Designing a nanobody against a YkuS family protein

The target was a YkuS family protein from Proteinivorax: MKKVVAIDTGLQSYKERLEKAGFRVIDLSEQYQFPSAVVVKNKSSVDELANPINEVPILESSSVSEATIVEVINSKIYH

The starting binder was this nanobody, numbered sequentially along its chain: QVQLQESGGGLVQSGGSLRLSCAASRNISSIYHMGWYRQAPGNQRELVASINRRGKIFYVDSVKGRFTISRDIAENTVYLQMNSLNPEDTAVYYCKGWDIEGDRGVNYWGKGTQVTVSS

Backbone model:
């Protein structure tokens, strides 16, 4: 089954790269799911979650570029 | 690290009320989510109610209208007021905090408090 990544609204280029790499990408605000990773513009966007989620990597777009996002997520999910 | 300690559980007759408290070792206004979960024998632990640091509240349908989650930031305490209890509410109730540490979301769990509702 595909791993799920939740992303902040407006990170379209990150979404596209993650989808090409085989992830299912969901919005933060629309989901009651257990993503394998979360990508946000800043950590305050996590307040948009309707309920608490599992222990997951939280990546900020200021710290991880769209060019490296797939590599970084894979290193945190599969290891 | 956040330490969480529940209190207020016990034995109560059907139709009764209990108020659970969860004392936190640090400022709950900064914790992204606080909530209550429960686990009955033979079942998986399930979410009951949660409140985020902006004050947005969620309840599962089975407790809506009967349970109320609230918090007292000055006391660093989250509460679960449980009214109109029935035997199906019998479970160990756990306080959970969820926060961001470094690059990860992490869970903090209390030890749990037993709630037993007799018929």
């Amino acid at each position: 089954m595909k791993k799920v990544v939740a992303i902040d609204t407006g990170l379209q280029s990150y979404k596209e790269r993650l989808e090409k790499a085989g992830f299912r990408v969901i919005d933060l605000s629309e989901q009651y799911q257990f993503p394998s990773a979360v990508v946000v513009k800043n950590k305050s966007s996590v307040d948009e979650l309707a309920n608490p989620i599992n222990e997951v990597p939280i990546l900020e777009s200021s710290s991880v570029s769209e060019a490296t996002i797939v590599e970084v997520i894979n290193s945190k999910i599969y290891h | 690290q956040v330490q969480l300690q529940e209190s207020g559980g016990g034995l109560v007759q059907s139709g009764g009320s209990l108020r659970l408290s969860c004392a936190a070792s640090r400022n709950i206004s900064s914790i992204y989510h606080m909530g209550w979960y429960r686990q009955a024998p033979g079942n998986q632990r399930e979410l009951v109610a949660s409140i985020n640091r902006r004050g947005k509240i969620f309840y599962v349908d089975s407790v809506k209208g009967r349970f109320t989650i609230s918090r007292d930031i000055a006391e660093n305490t989250v509460y679960l007021q449980m009214n109109s209890l029935n035997p199906e509410d019998t479970a160990v109730y756990y306080c959970k905090g969820w926060d961001i540490e470094g690059d990860r979301g992490v869970n903090y769990w209390g030890k749990g408090t037993q709630v037993t509702v007799s018929s």

Every structure and binding effect here was computed, and none was measured.

The first mutant combined Y32V, R53K and V106S, and the prediction was that it weakened binding. In the binder's CDR1 loop, Tyr32 had rested against target Lys43 and Val46 and hydrogen-bonded to the Lys43 backbone, whereas valine reached only Val46. Binder Lys53 kept the salt bridge to target Asp47, and position 106 stayed peripheral. Losing the tyrosine may have mattered, but its effect was not isolated.

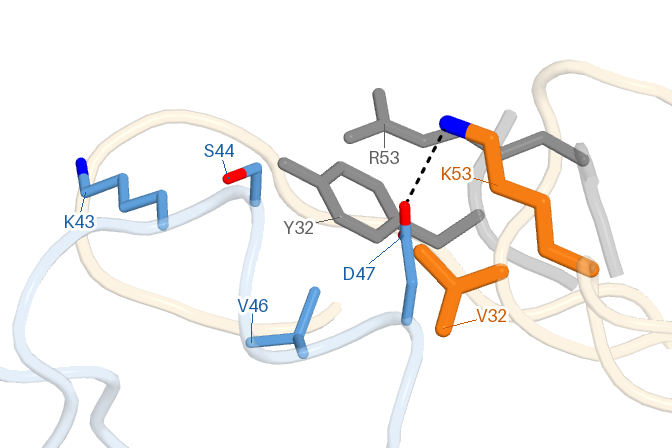
Y32V and R53K near target Lys43, Val46 and Asp47, with old side chains gray, new ones orange and target residues blue. These views use one predicted model apiece and draw its polar contacts as dashes; the discussion ignores those that don't recur across predictions.

F58L with G102S left the predicted hold far looser than the starting design's, with no reliable placement on the target. Binder Phe58, in CDR2, had only grazed target Ala50, while the backbone of Gly102, in CDR3, had hydrogen-bonded to target Lys43. Glycine allows bends that serine resists, so CDR3 may have been distorted, though either substitution could have been responsible.

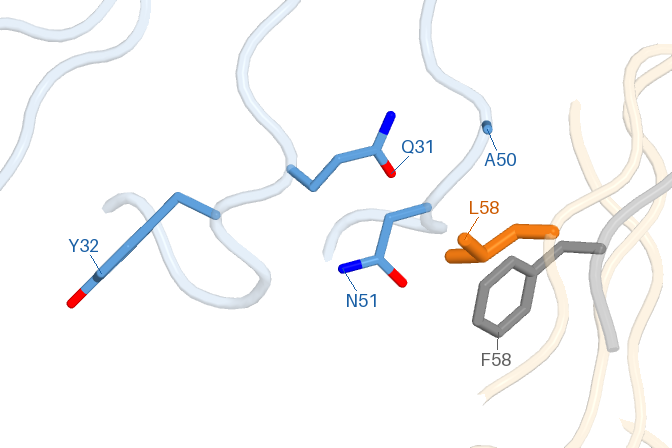
F58L near target Gln31, Tyr32, Ala50 and Asn51.

Relative to the starting design, F58M did not appreciably alter the predicted association. The flexible methionine brushed target Gln31, Ala50 and Asn51, trading one marginal contact for others. The starting design remained the best so far.

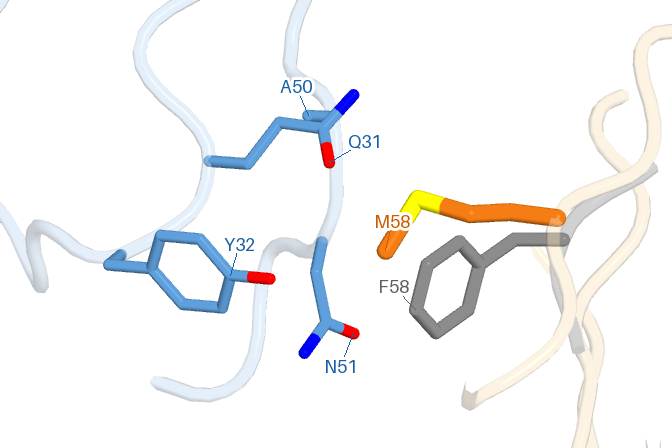
F58M beside target Gln31, Ala50 and Asn51.

For D103Y with R104Y, the takeaway was that predicted binding deteriorated sharply, leaving no convincing complex. Binder Asp103 had made a backbone-to-backbone hydrogen bond with target Ile58, and binder Arg104 had leaned on target Val56. Two bulky rings may have kept CDR3 from lying along that target strand.

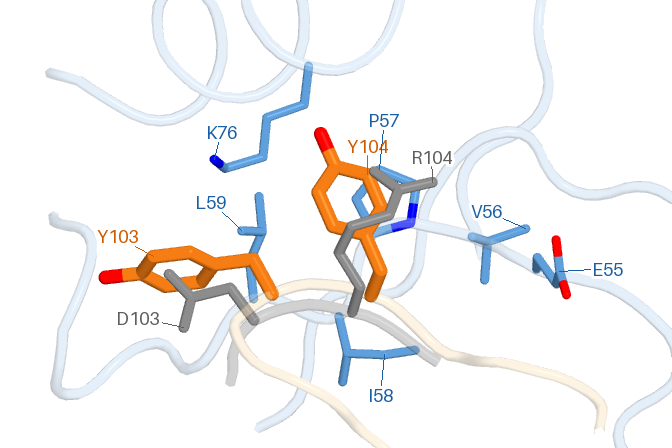
D103Y and R104Y along target Glu55 to Leu59, with Lys76 nearby.

When the binder took on I100R and D103G, its modelled engagement was severely impaired and its position became uncertain. Binder Ile100 had nestled among target Lys43, Val46 and Ile58. A charged arginine probably suited this largely greasy patch poorly, although glycine at 103 could also have loosened the loop.

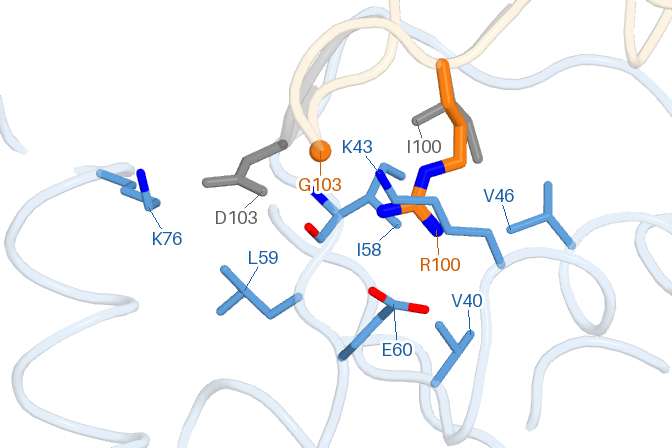
I100R and D103G laid onto the earlier design's pose, near target Lys43, Val46 and Ile58.

The prediction for I100F was that it strengthened binding. Phenylalanine met the same target residues, Lys43, Val46 and Ile58, and its larger nonpolar surface may have covered them better. Binder His33 and Ser50 gained hydrogen bonds to the target backbone at Asn51 and Ala50, respectively, while binder Tyr32 lost its bond to target Lys43. This became the best design so far.

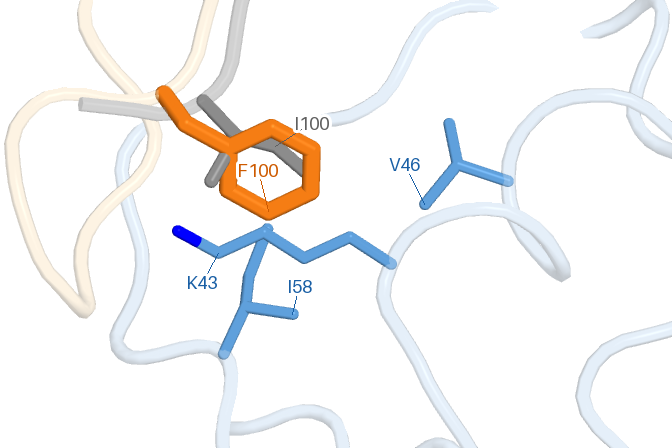
I100F against target Lys43, Val46 and Ile58.

Y32R with F100L left the computed hold looser than that of the best design so far. Binder Arg32 exchanged contact with target Val46 for a salt bridge to Asp47. Binder Leu100 still touched target Lys43 and Ile58 but also lost Val46, suggesting that uncovering this valine was costly.

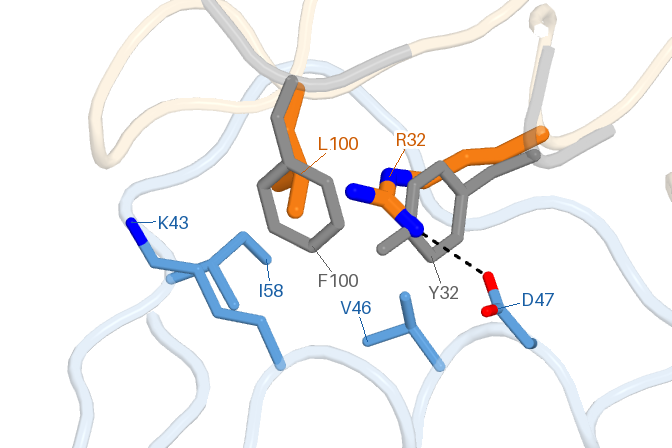
F100L and Y32R near target Lys43, Val46, Asp47 and Ile58.

Relative to the best design so far, Y32R alone greatly weakened the predicted association. Again the arginine paired with target Asp47 and abandoned Val46, so a salt bridge was apparently no replacement for nonpolar contact here. Leucine at binder position 100 seemed to have softened the damage in the previous mutant, for reasons the contacts left unclear.

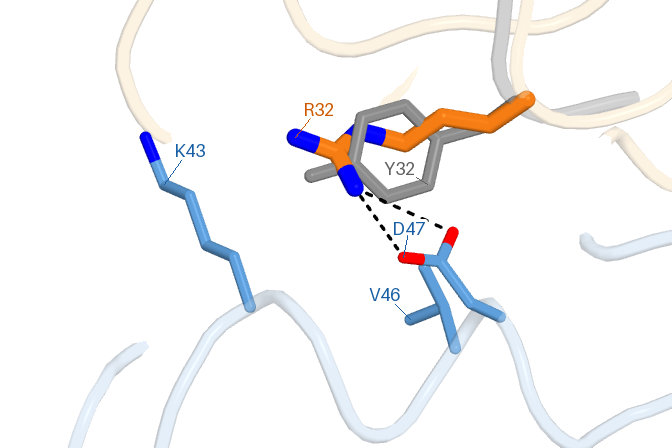
Y32R beside target Lys43, Val46 and Asp47.

For H33W, F58M and F100I together, the takeaway was that predicted binding improved. Binder His33 had hydrogen-bonded to the backbone of target Leu49 and Asn51 and touched Pro52 and Ile53. Tryptophan gave up those bonds and lay against Asn51 and Pro52. On the binder, Met58 made lighter contact than phenylalanine had, and the restored Ile100 kept the same partners. Aromatic rings often sit well on proline, making Trp33 a plausible but unproven contributor. All three substitutions were carried forward.

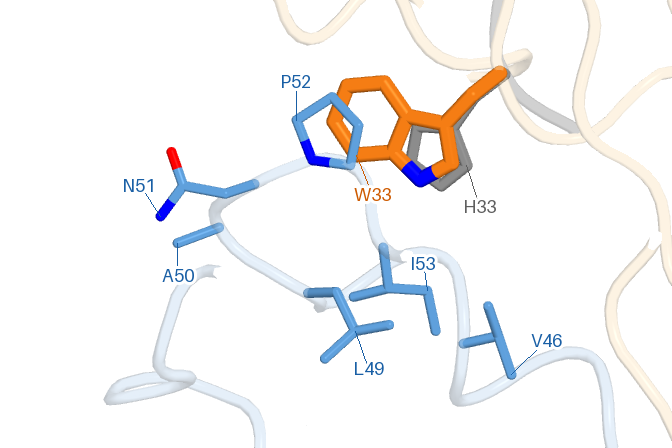
H33W beside the target loop from Leu49 to Ile53.

With Y32Q, N52D and G105E, the binder's predicted engagement was badly impaired, and no dependable bound arrangement emerged. Binder Tyr32 had covered target Val46, while binder Asn52 and Gly105 had hydrogen-bonded to the target backbone at Asp47 and Val56. The new negative charges may have been repelled by target Asp47 and Glu55, but the blame could not be divided.

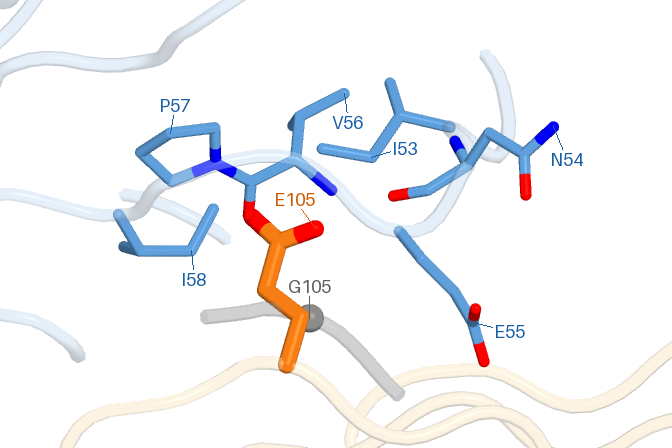
G105E laid onto the earlier design's pose, along target Ile53 to Ile58.

V106I was predicted to leave binding about unchanged. Both side chains at this CDR3 position merely skimmed target Glu55, so the extra carbon presumably had little to touch. The substitution was not kept.

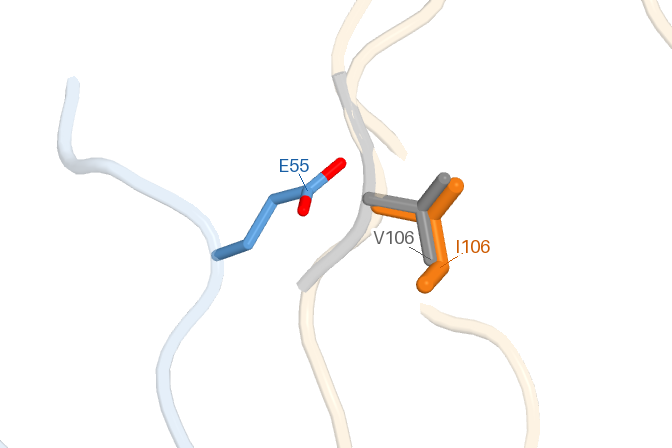
V106I next to target Glu55.

W33H, W98Q and E101Y left the modelled hold far looser, with no trustworthy fit to the target. In CDR3, Trp98 had contacted target Val46, Ile53 and Ile58 and hydrogen-bonded to the backbone of Ile53 and Asn54. Its loss was the likeliest cause, though not isolated, since earlier binders had tolerated His33 and binder Glu101 had no consistent partner.

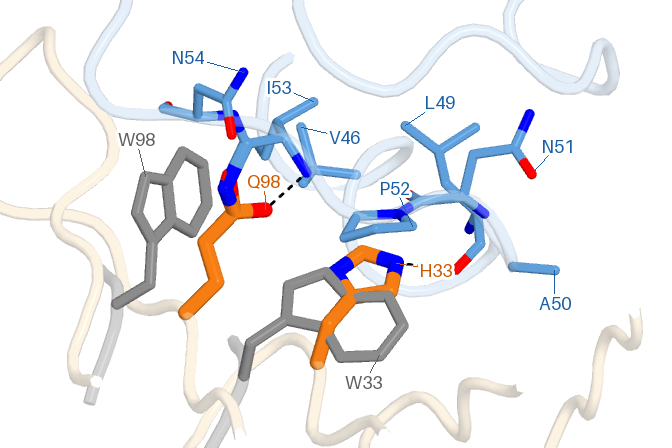
W98Q and W33H near target Val46 and Leu49 to Asn54.

Relative to the best design so far, G105D greatly weakened the predicted association, and the binder could not be placed reliably. Its Gly105 had paired backbone to backbone with target Val56. Such a close approach probably left little room for a side chain, particularly a charged one.

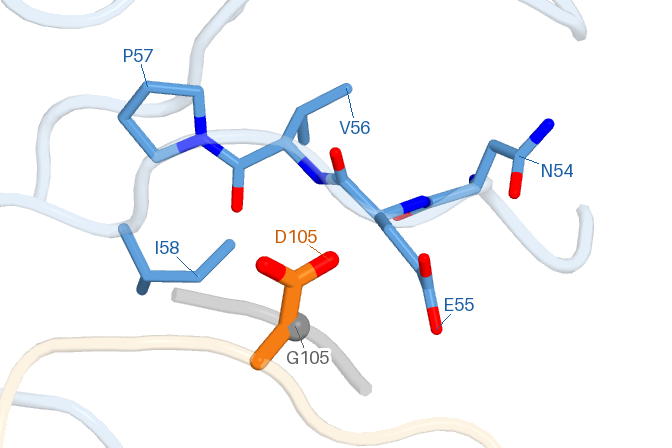
G105D laid onto the earlier design's pose, along target Asn54 to Ile58.

The takeaway for Y32I with D103N was that computed binding improved. Binder Ile32 preserved the nonpolar contact with target Val46. Binder Asn103 kept the backbone bond to target Ile58 and gained a hydrogen bond to Lys43, giving up the aspartate's contact with Leu59 and salt bridge to Lys76. Binder Trp98 also picked up target Leu49. Either substitution could have supplied the gain, and both were carried forward.

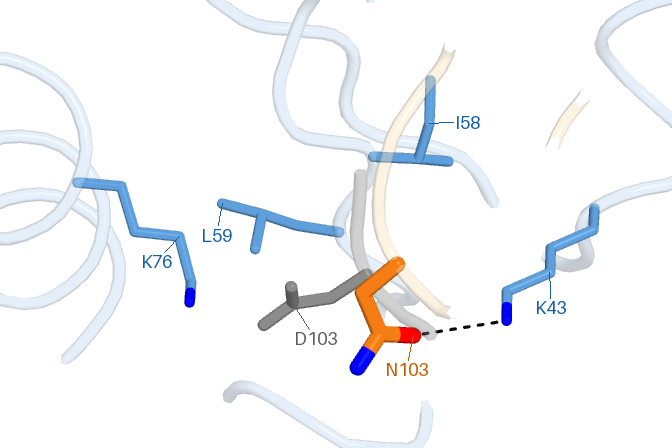
D103N among target Lys43, Ile58, Leu59 and Lys76.

When the binder took on G105I, its predicted engagement was greatly impaired. Isoleucine retained the backbone bond to target Val56 and added packing against Pro52, Val56 and Ile58. However, binder Leu47, in the framework, lost target Gln33 and Pro52, and binder Asn52 lost its bond to target Asp47. As with aspartate, a side chain here may have disturbed how the binder sat.

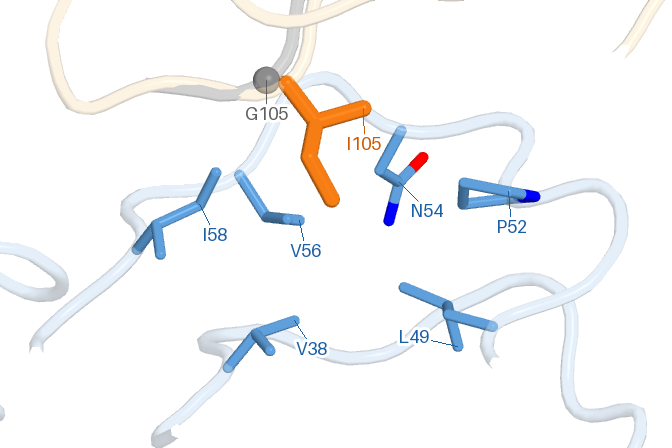
G105I near target Pro52, Val56 and Ile58.

The prediction for K56F with N107V was weaker binding. In CDR2, Lys56 had hydrogen-bonded to the backbone of target Leu49, whereas phenylalanine found no lasting partner. In CDR3, Val107 kept the backbone bond and packing with target Glu55 and added Asn54, but binder Trp98 lost its bond to target Ile53. Either missing hydrogen bond could have contributed.

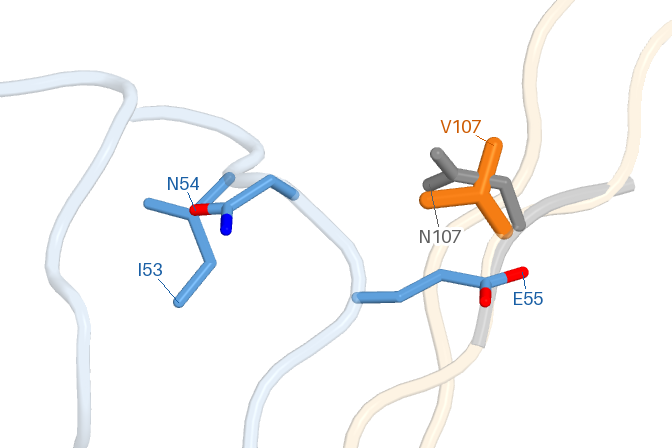
N107V beside target Ile53, Asn54 and Glu55.

R53S, R104H and N107D left the predicted hold far looser, without a credible binding geometry. Serine could not replace the salt bridge from binder Arg53 to target Asp47, and aspartate at 107 introduced a negative charge where the binder had met target Glu55. Binder Arg104 had made only glancing contact. Together, the substitutions may have removed too much net positive charge for this acidic surface.

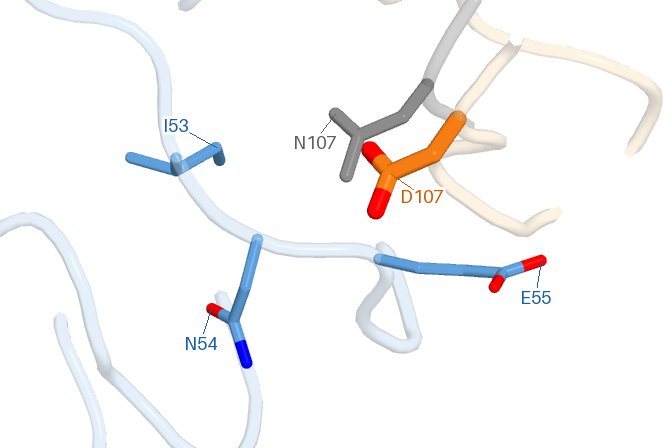
N107D near target Ile53, Asn54 and Glu55.

Relative to the best design so far, N107S greatly weakened the modelled association. Serine kept both the backbone hydrogen bond and the packing with target Glu55, although binder Trp98 lost touch with target Val46. The contacts did not readily explain so large a drop.

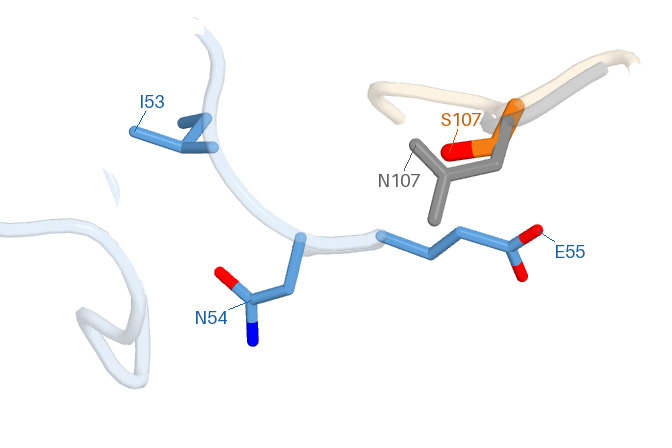
N107S alongside target Ile53, Asn54 and Glu55.

The best design overall carried Y32I, H33W, F58M and D103N, and was predicted to bind far better than the start, with a confidently modelled interface: QVQLQESGGGLVQSGGSLRLSCAASRNISSIIWMGWYRQAPGNQRELVASINRRGKIMYVDSVKGRFTISRDIAENTVYLQMNSLNPEDTAVYYCKGWDIEGNRGVNYWGKGTQVTVSS

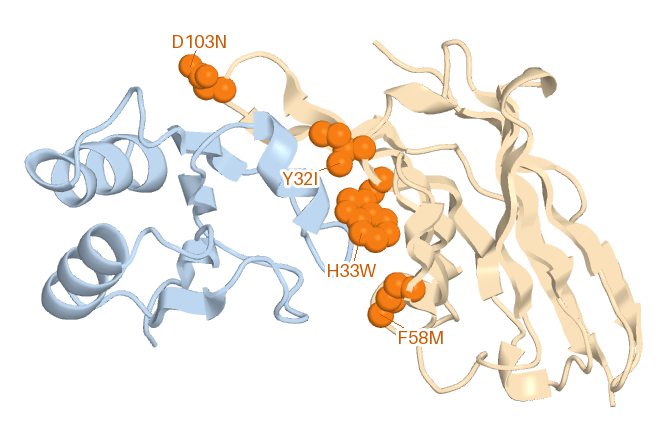
The final complex, with the target pale blue, the binder pale orange and side chains that differ from the start as orange spheres.

The predictions favored a binder that covered the target's nonpolar patch around Val46 and Ile58, using tryptophan at 98, isoleucine or phenylalanine at 100, and isoleucine or tyrosine at 32. They also favored CDR3 pairing with the target strand through the backbones of residues 103 and 105, with glycine at 105 and asparagine at 107. Binder Trp33 against target Pro52 and binder Asn103 beside target Lys43 belonged to improved designs, though neither was introduced alone. In CDR2, the favored designs kept Arg53 paired with target Asp47 and retained Asn52 and Lys56 as hydrogen-bond donors. Binder positions 58 and 106 tolerated methionine and isoleucine, respectively.

The predictions argued against arginine at 32, a side chain at 105 and serine at 107, even when local contacts survived or increased. Less directly, the combined mutants warned against polar or charged residues at 98 and 100, paired tyrosines at 103 and 104, and new negative charges facing target Asp47 or Glu55.